Student: How does an antibody cover a greasy patch while also satisfying the charged side chains around it? That is the problem posed by this site on a rhodanese-related sulfurtransferase from Roseibium.

The target is: MIPRKDFQRINVQTARELASRDDVLIIDVRDVKAYKKQHIPEARNVSINNLAAILDSAPRDMPVLIYCYRGYASQDYARAFSDFRFQEVYSLDGGYDAWHQSEIEAQDLDAQDLTLKTMALV

The starting antibody Fv is: VH: QVQLVQSGAEVQKPGASVKVSCKASGYNFTKNPINWVRQATGQGLEWMGWMFIKIGKAGYAQKFQGRVTLTRNTSISTAYMELTSLRSEDTAVYYCATIEYVDEDFGASKVYWGQGTLVTVSS VL: DIQLTQSPSSLSASVGDSVTITCRASQGIYKSLAWYQQRPGKVPEVLIYAADKLESGVPSRFSGSGSGTDFTLTISSLQPEDVATYYCQKPGITRWTFGQGTRLEIK

Tutor: The site is largely helical, with nonpolar I48, L51, A52, L55, A80 and F84 alongside tyrosines, aspartates and arginines. Every structure and outcome here is a model's prediction, untested by experiment. Binder residues are marked heavy or light, and unmarked residues are the target's. Numbering runs sequentially along each chain.

Student: The first candidate combines light G28S and light K90G. Is it predicted to bind more strongly, more weakly, or the same?

Tutor: More weakly, so the start remains the current lead. Light K90 forms a salt bridge with D76, which glycine cannot, while light 28 merely shifts from grazing Y72 to grazing Q75. D76 gains hydrogen bonds elsewhere, but these may not make up for the lost charge pair.

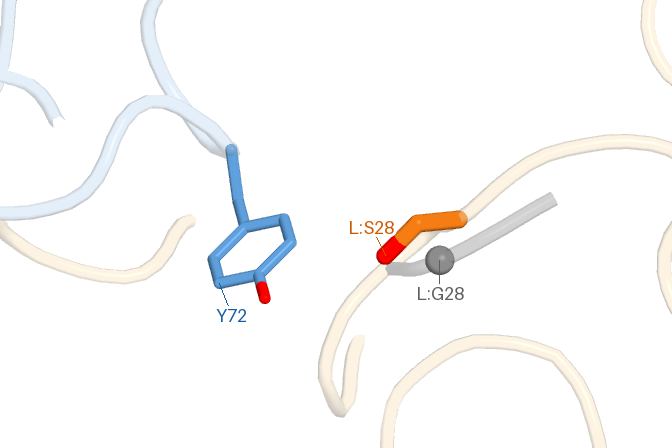
Light G28S near target Y72, with the old side chain in gray, the new in orange and target residues in blue. Dashes in these pictures mark polar contacts in a single prediction; a bond that most other predictions lack is treated as absent in the text.

Student: With heavy F52W and light I29V, would the modelled complex be more or less stable?

Tutor: Less stable. Heavy F52 lies against L51, A52, L55 and F84. Tryptophan trades F84 for I48, and heavy P33 loses its own I48 contact, suggesting that the larger ring fits awkwardly. Light 29 only brushes Y72 either way.

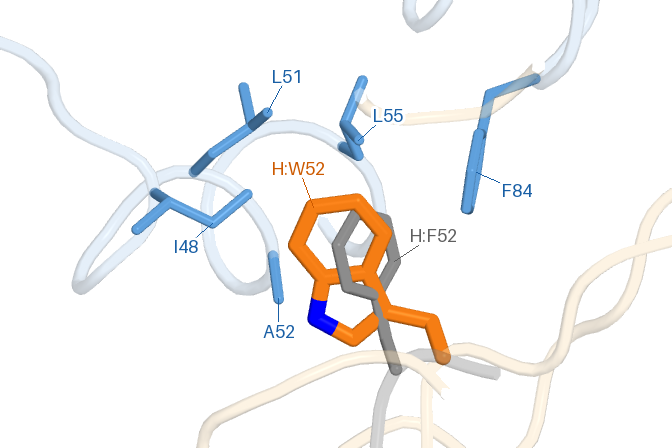
Heavy F52W with target I48, L51, A52, L55 and F84.

Student: True or false: heavy K54E, light Y30H and light I93L together would cost predicted binding.

Tutor: False; binding is predicted to improve, and this becomes the current lead. Light L93 keeps isoleucine's contacts with I48, L51, Y77 and A80, though not D76. Light 30 still rests on Y72, heavy 54 comes just within reach of A52, and heavy K31 gains a hydrogen bond to the N49 backbone. No single swap can be credited.

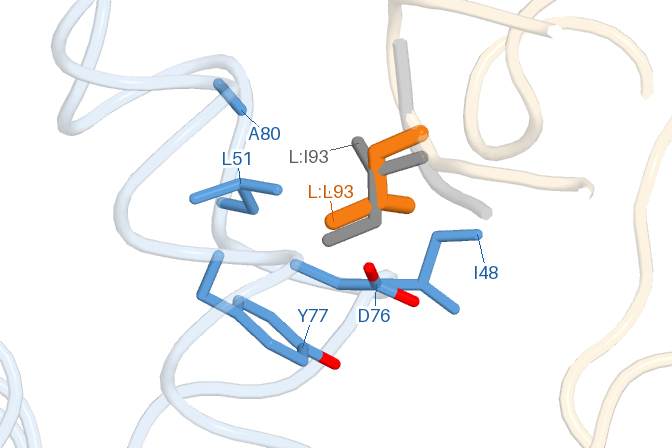
Light I93L with target I48, L51, D76, Y77 and A80.

Student: Sort heavy I99W, heavy Y101R and light L93Y, taken together: stronger, weaker or unchanged?

Tutor: Much weaker, by prediction. Both heavy positions lose touch with I48, and tyrosine at light 93 gives up L51 and A80 while reaching D76. Its broad ring may suit this nonpolar spot less well than leucine.

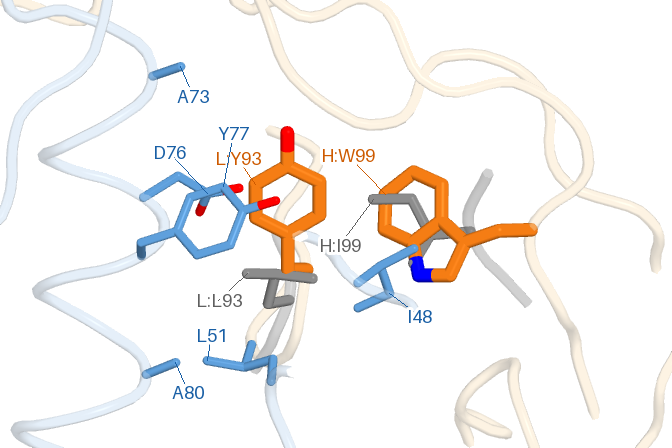
Light L93Y and heavy I99W with target I48, L51, A73, D76, Y77 and A80.

Student: Would heavy I55R with heavy E104S make the complex more or less stable?

Tutor: Far less stable in the model. Heavy I55 sits against A52, D56 and F84. Arginine meets A53 and forms a salt bridge with D56, but leaves A52 and F84, while light L93 loses I48 and L51. The charge pair apparently cannot repay that packing. Heavy 104 makes only faint contact before and after.

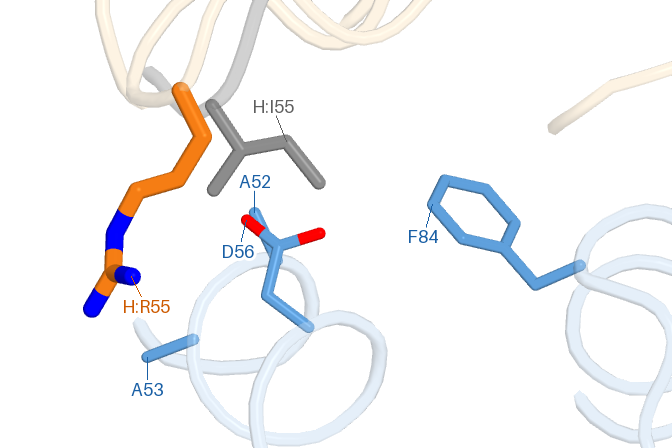
Heavy I55R with target A52, A53, D56 and F84.

Student: True or false: heavy N32S plus heavy F106D would sacrifice some binding.

Tutor: False; predicted binding rises, and both swaps join the current lead. The contacts do not explain why. Heavy 32 still skims I48, heavy 106 skims Y72 as well as A73, and light R95 stops resting against R79.

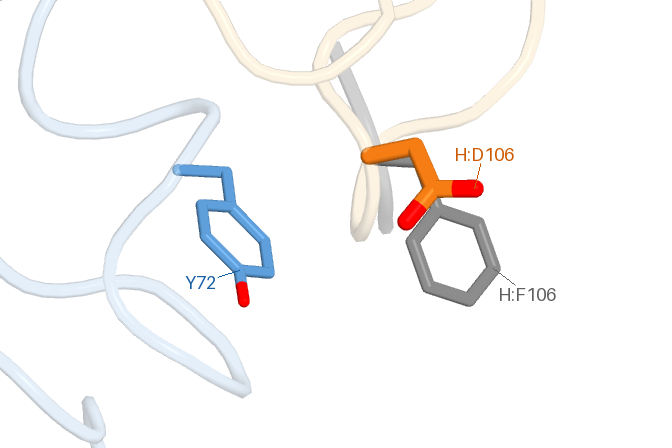
Heavy F106D near target Y72.

Student: Where does heavy I55A with heavy D106F belong: stronger, weaker or no change?

Tutor: Its computed binding is much weaker. Alanine at heavy 55 scarcely reaches A52 and loses D56 and F84, while light L93 slips off L51 and A80. The restored heavy F106 lies against R70. Lost nonpolar packing is a plausible cause, although this candidate also undoes one of the previous swaps.

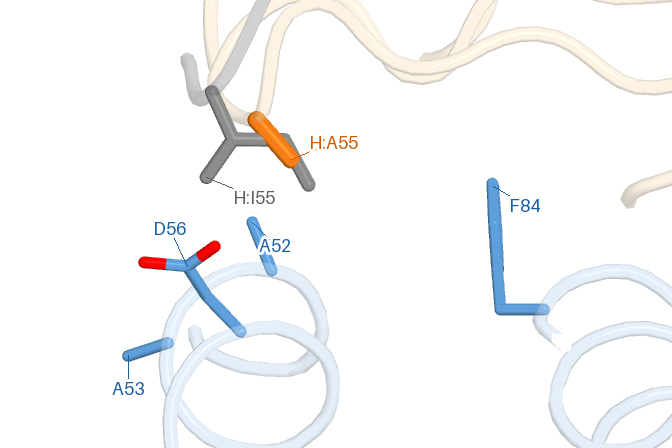
Heavy I55A with target A52, A53, D56 and F84.

Student: If heavy P33E and heavy I55F go in, does the complex gain or lose stability?

Tutor: It is predicted to lose a great deal. Heavy 33 gives up I48, and phenylalanine at heavy 55 touches A53 in place of F84. Light L93 also loses I48 and L51. Being hydrophobic may not be enough at heavy 55, though replacing the proline with a charged residue could matter as much.

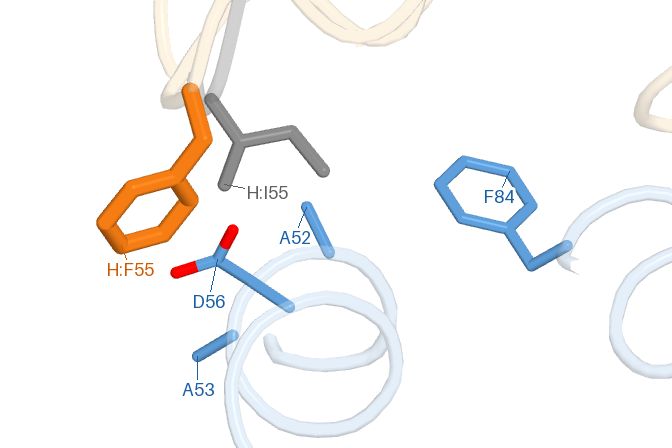
Heavy I55F with target A52, A53, D56 and F84.

Student: True or false: combining heavy S32G, heavy F52P and heavy I55G would cost binding.

Tutor: True, and the expected loss is large. Proline at heavy 52 keeps only A52, abandoning L51, L55 and F84, and glycine at heavy 55 hardly reaches D56. Heavy 32 still grazes I48. The likely trouble is that heavy CDR2 no longer covers the nonpolar patch.

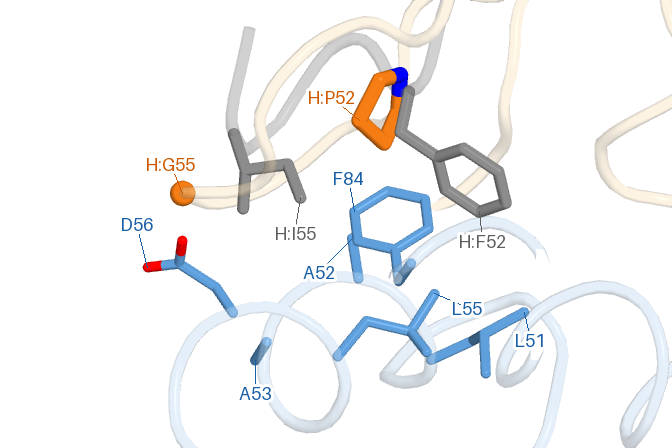
Heavy F52P and heavy I55G with target L51, A52, A53, L55, D56 and F84.

Student: Which bin takes heavy I55G with light G92L: stronger, weaker or unchanged?

Tutor: Far weaker, the model says. Leucine at light 92 leans on D76 and R79, where glycine only brushes D76. But heavy 55 again loses its packing, light L93 loses L51, and heavy K57 comes near the like-charged R60. Either swap could contribute.

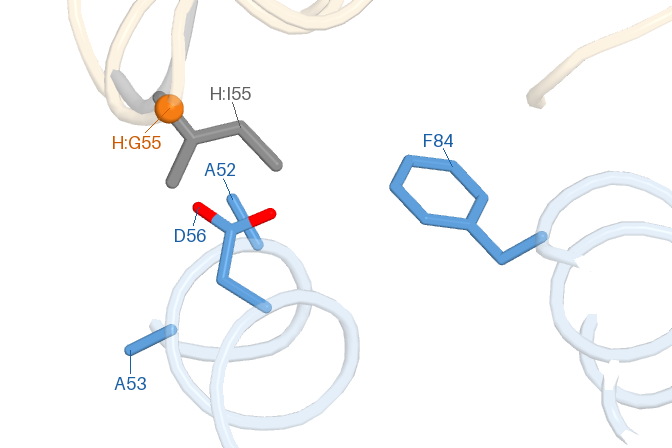
Heavy I55G with target A52, A53, D56 and F84.

Student: Would the complex be more or less stable with heavy E54K, light H30Y and light L93I?

Tutor: About equally stable by prediction, so the current lead stays. Light I93 covers the same nonpolar residues as leucine, and light Y30 adds a hydrogen bond to R70. Heavy 54 drifts out of contact, and hydrogen bonds to N49 and D76 disappear elsewhere. These swaps reverse an earlier favorable trio, so its benefit may be modest or depend on the surrounding sequence.

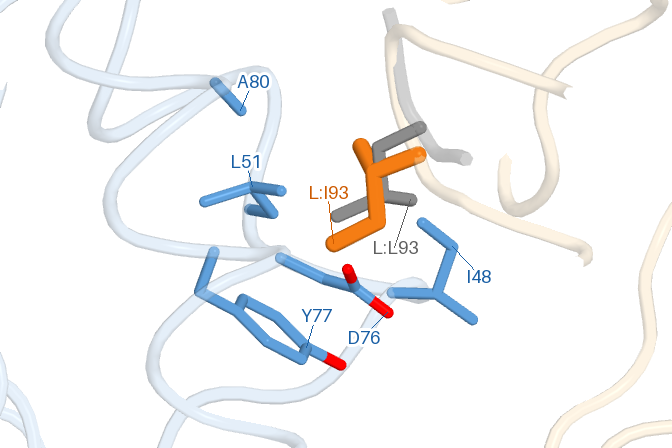
Light L93I with target I48, L51, D76, Y77 and A80.

Student: True or false: heavy S32I and heavy G107K would take away some binding.

Tutor: True; modelled binding drops. Both larger side chains firm up faint contacts, heavy I32 with I48 and heavy K107 with A73. Yet light K90 loses its salt bridge with D76, and light L93 loses L51 and A80. Added bulk on the heavy side may unseat light CDR3.

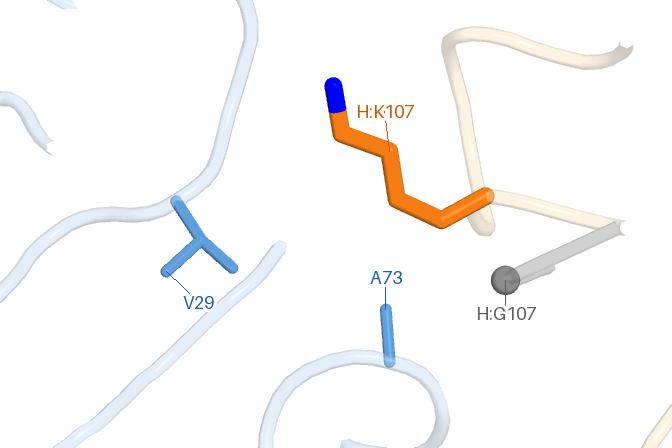
Heavy G107K with target V29 and A73.

Student: Sort the candidate with heavy F52V, heavy D105M and light R95I: stronger, weaker or no change?

Tutor: Predicted to be much weaker. Valine at heavy 52 holds A52 and F84 but misses L51 and L55. The other swaps keep contact while removing salt bridges, heavy D105 to R70 and light R95 to D83. Packing and charge pairing fall together, so their effects cannot be separated.

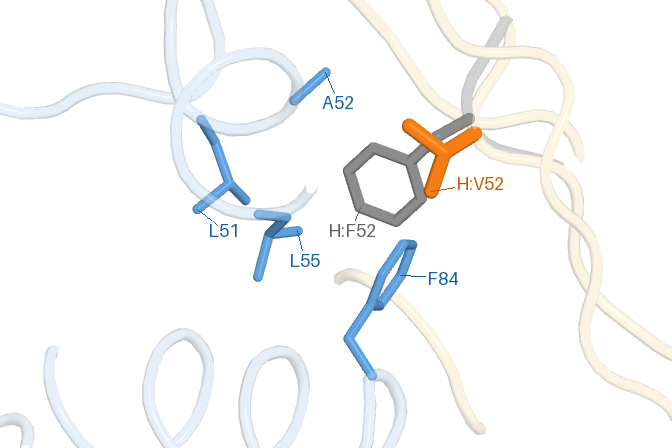
Heavy F52V with target L51, A52, L55 and F84.

Student: Do heavy E104A and heavy D106N leave the complex more or less stable?

Tutor: Computed stability is about the same, and neither swap is kept. Heavy 104 loses its packing and backbone hydrogen bond with D31, while heavy 106 goes from glancing contacts to a hydrogen bond with R70. The changes may offset each other, or both may matter little.

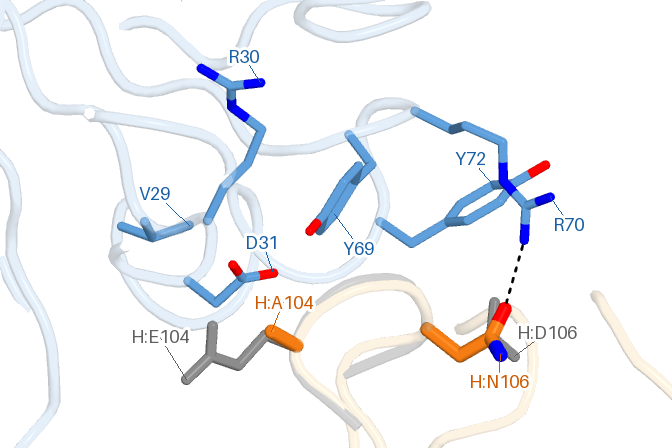
Heavy E104A and heavy D106N with target V29, R30, D31, Y69, R70 and Y72.

Student: True or false: heavy I53P with heavy Y101N would loosen binding.

Tutor: False; it is predicted to tighten, making this the current lead. Heavy 53 has no lasting contact either way, and asparagine at heavy 101 gives up tyrosine's I48 packing and D76 hydrogen bond. Nearby, however, heavy I99 now settles on I48, heavy V102 on Y77 and heavy E104 on R30. Perhaps the smaller residue lets heavy CDR3 seat better, though neither swap is tried alone. The gain comes despite light R95 losing its salt bridge with D83.

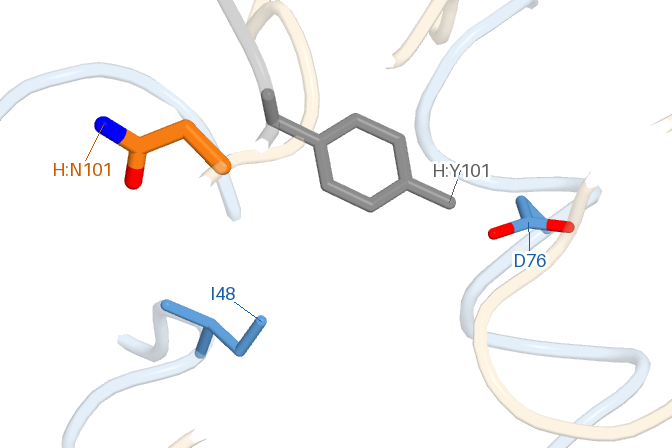
Heavy Y101N with target I48 and D76.

Student: Are heavy E100R, light G28K and light L93H together stronger, weaker or unchanged?

Tutor: Much weaker in the prediction. Histidine at light 93 loses A80 and the backbone hydrogen bond to D76. Heavy 100 loses a faint touch on I48, and light 28 still grazes Q75. The newly gained heavy CDR3 contacts also vanish, so both the polar ring and the charge reversal in that loop are suspects.

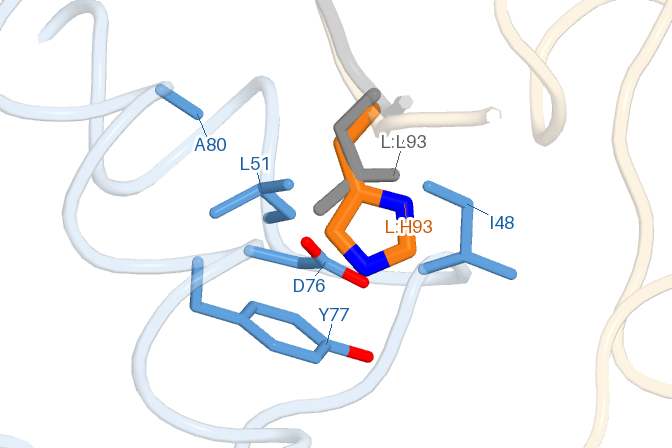
Light L93H with target I48, L51, D76, Y77 and A80.

Student: With heavy D103Y and light G92H, is the complex more or less stable?

Tutor: Far less stable, as modelled. Histidine at light 92 turns a slight contact into hydrogen bonds with D76 and R79. But heavy 103 no longer brushes A73, heavy V102 leaves Y77, heavy E104 leaves R30, and heavy D105 loses its backbone hydrogen bond with A73. The new bonds seem not to compensate for a disturbed heavy CDR3.

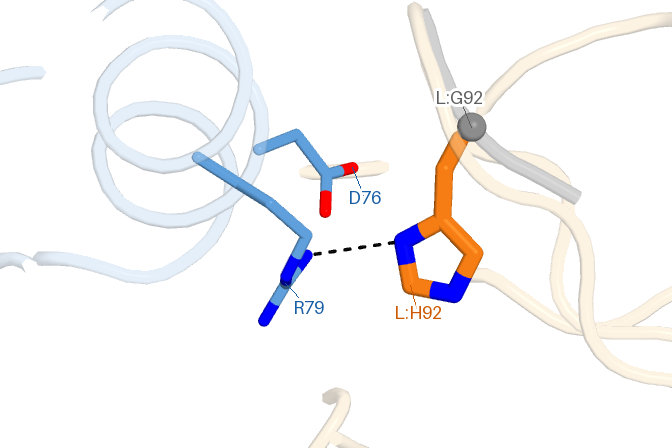
Light G92H with target D76 and R79.

Student: Which design comes out best overall?

Tutor: The one carrying heavy N32S, heavy I53P, heavy K54E, heavy Y101N, heavy F106D, light Y30H and light I93L. It is predicted to be far better than the start, with a confidently modelled interface.

Its sequence is: VH: QVQLVQSGAEVQKPGASVKVSCKASGYNFTKSPINWVRQATGQGLEWMGWMFPEIGKAGYAQKFQGRVTLTRNTSISTAYMELTSLRSEDTAVYYCATIENVDEDDGASKVYWGQGTLVTVSS VL: DIQLTQSPSSLSASVGDSVTITCRASQGIHKSLAWYQQRPGKVPEVLIYAADKLESGVPSRFSGSGSGTDFTLTISSLQPEDVATYYCQKPGLTRWTFGQGTRLEIK

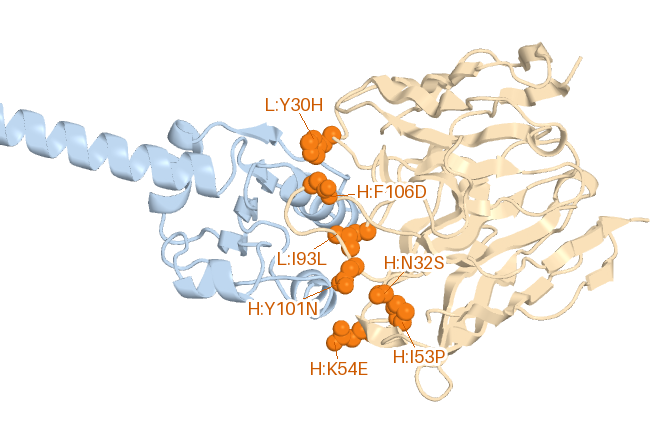
The whole final complex, with the target in pale blue, the binder in pale orange and side chains that differ from the start as orange spheres.

Student: So what does this target want from a binder?

Tutor: The predictions favor closely fitted nonpolar side chains: phenylalanine at heavy 52 against L51, A52, L55 and F84, isoleucine at heavy 55 spanning A52 and F84, and leucine or isoleucine at light 93 against I48, L51, Y77 and A80. Around these, the favored design pairs light K90 with D76, heavy D105 with R70 and heavy K57 with D56, and lays heavy CDR3 along I48 and Y77.

Since swaps come in groups, single-position lessons are inferences. Still, the predictions argue against shrinking or enlarging heavy 52 and heavy 55, putting polar rings at light 93, or adding bulk at the glycines light 92 and heavy 107. Above all, they disfavor gaining a salt bridge or hydrogen bond at the expense of the central nonpolar packing.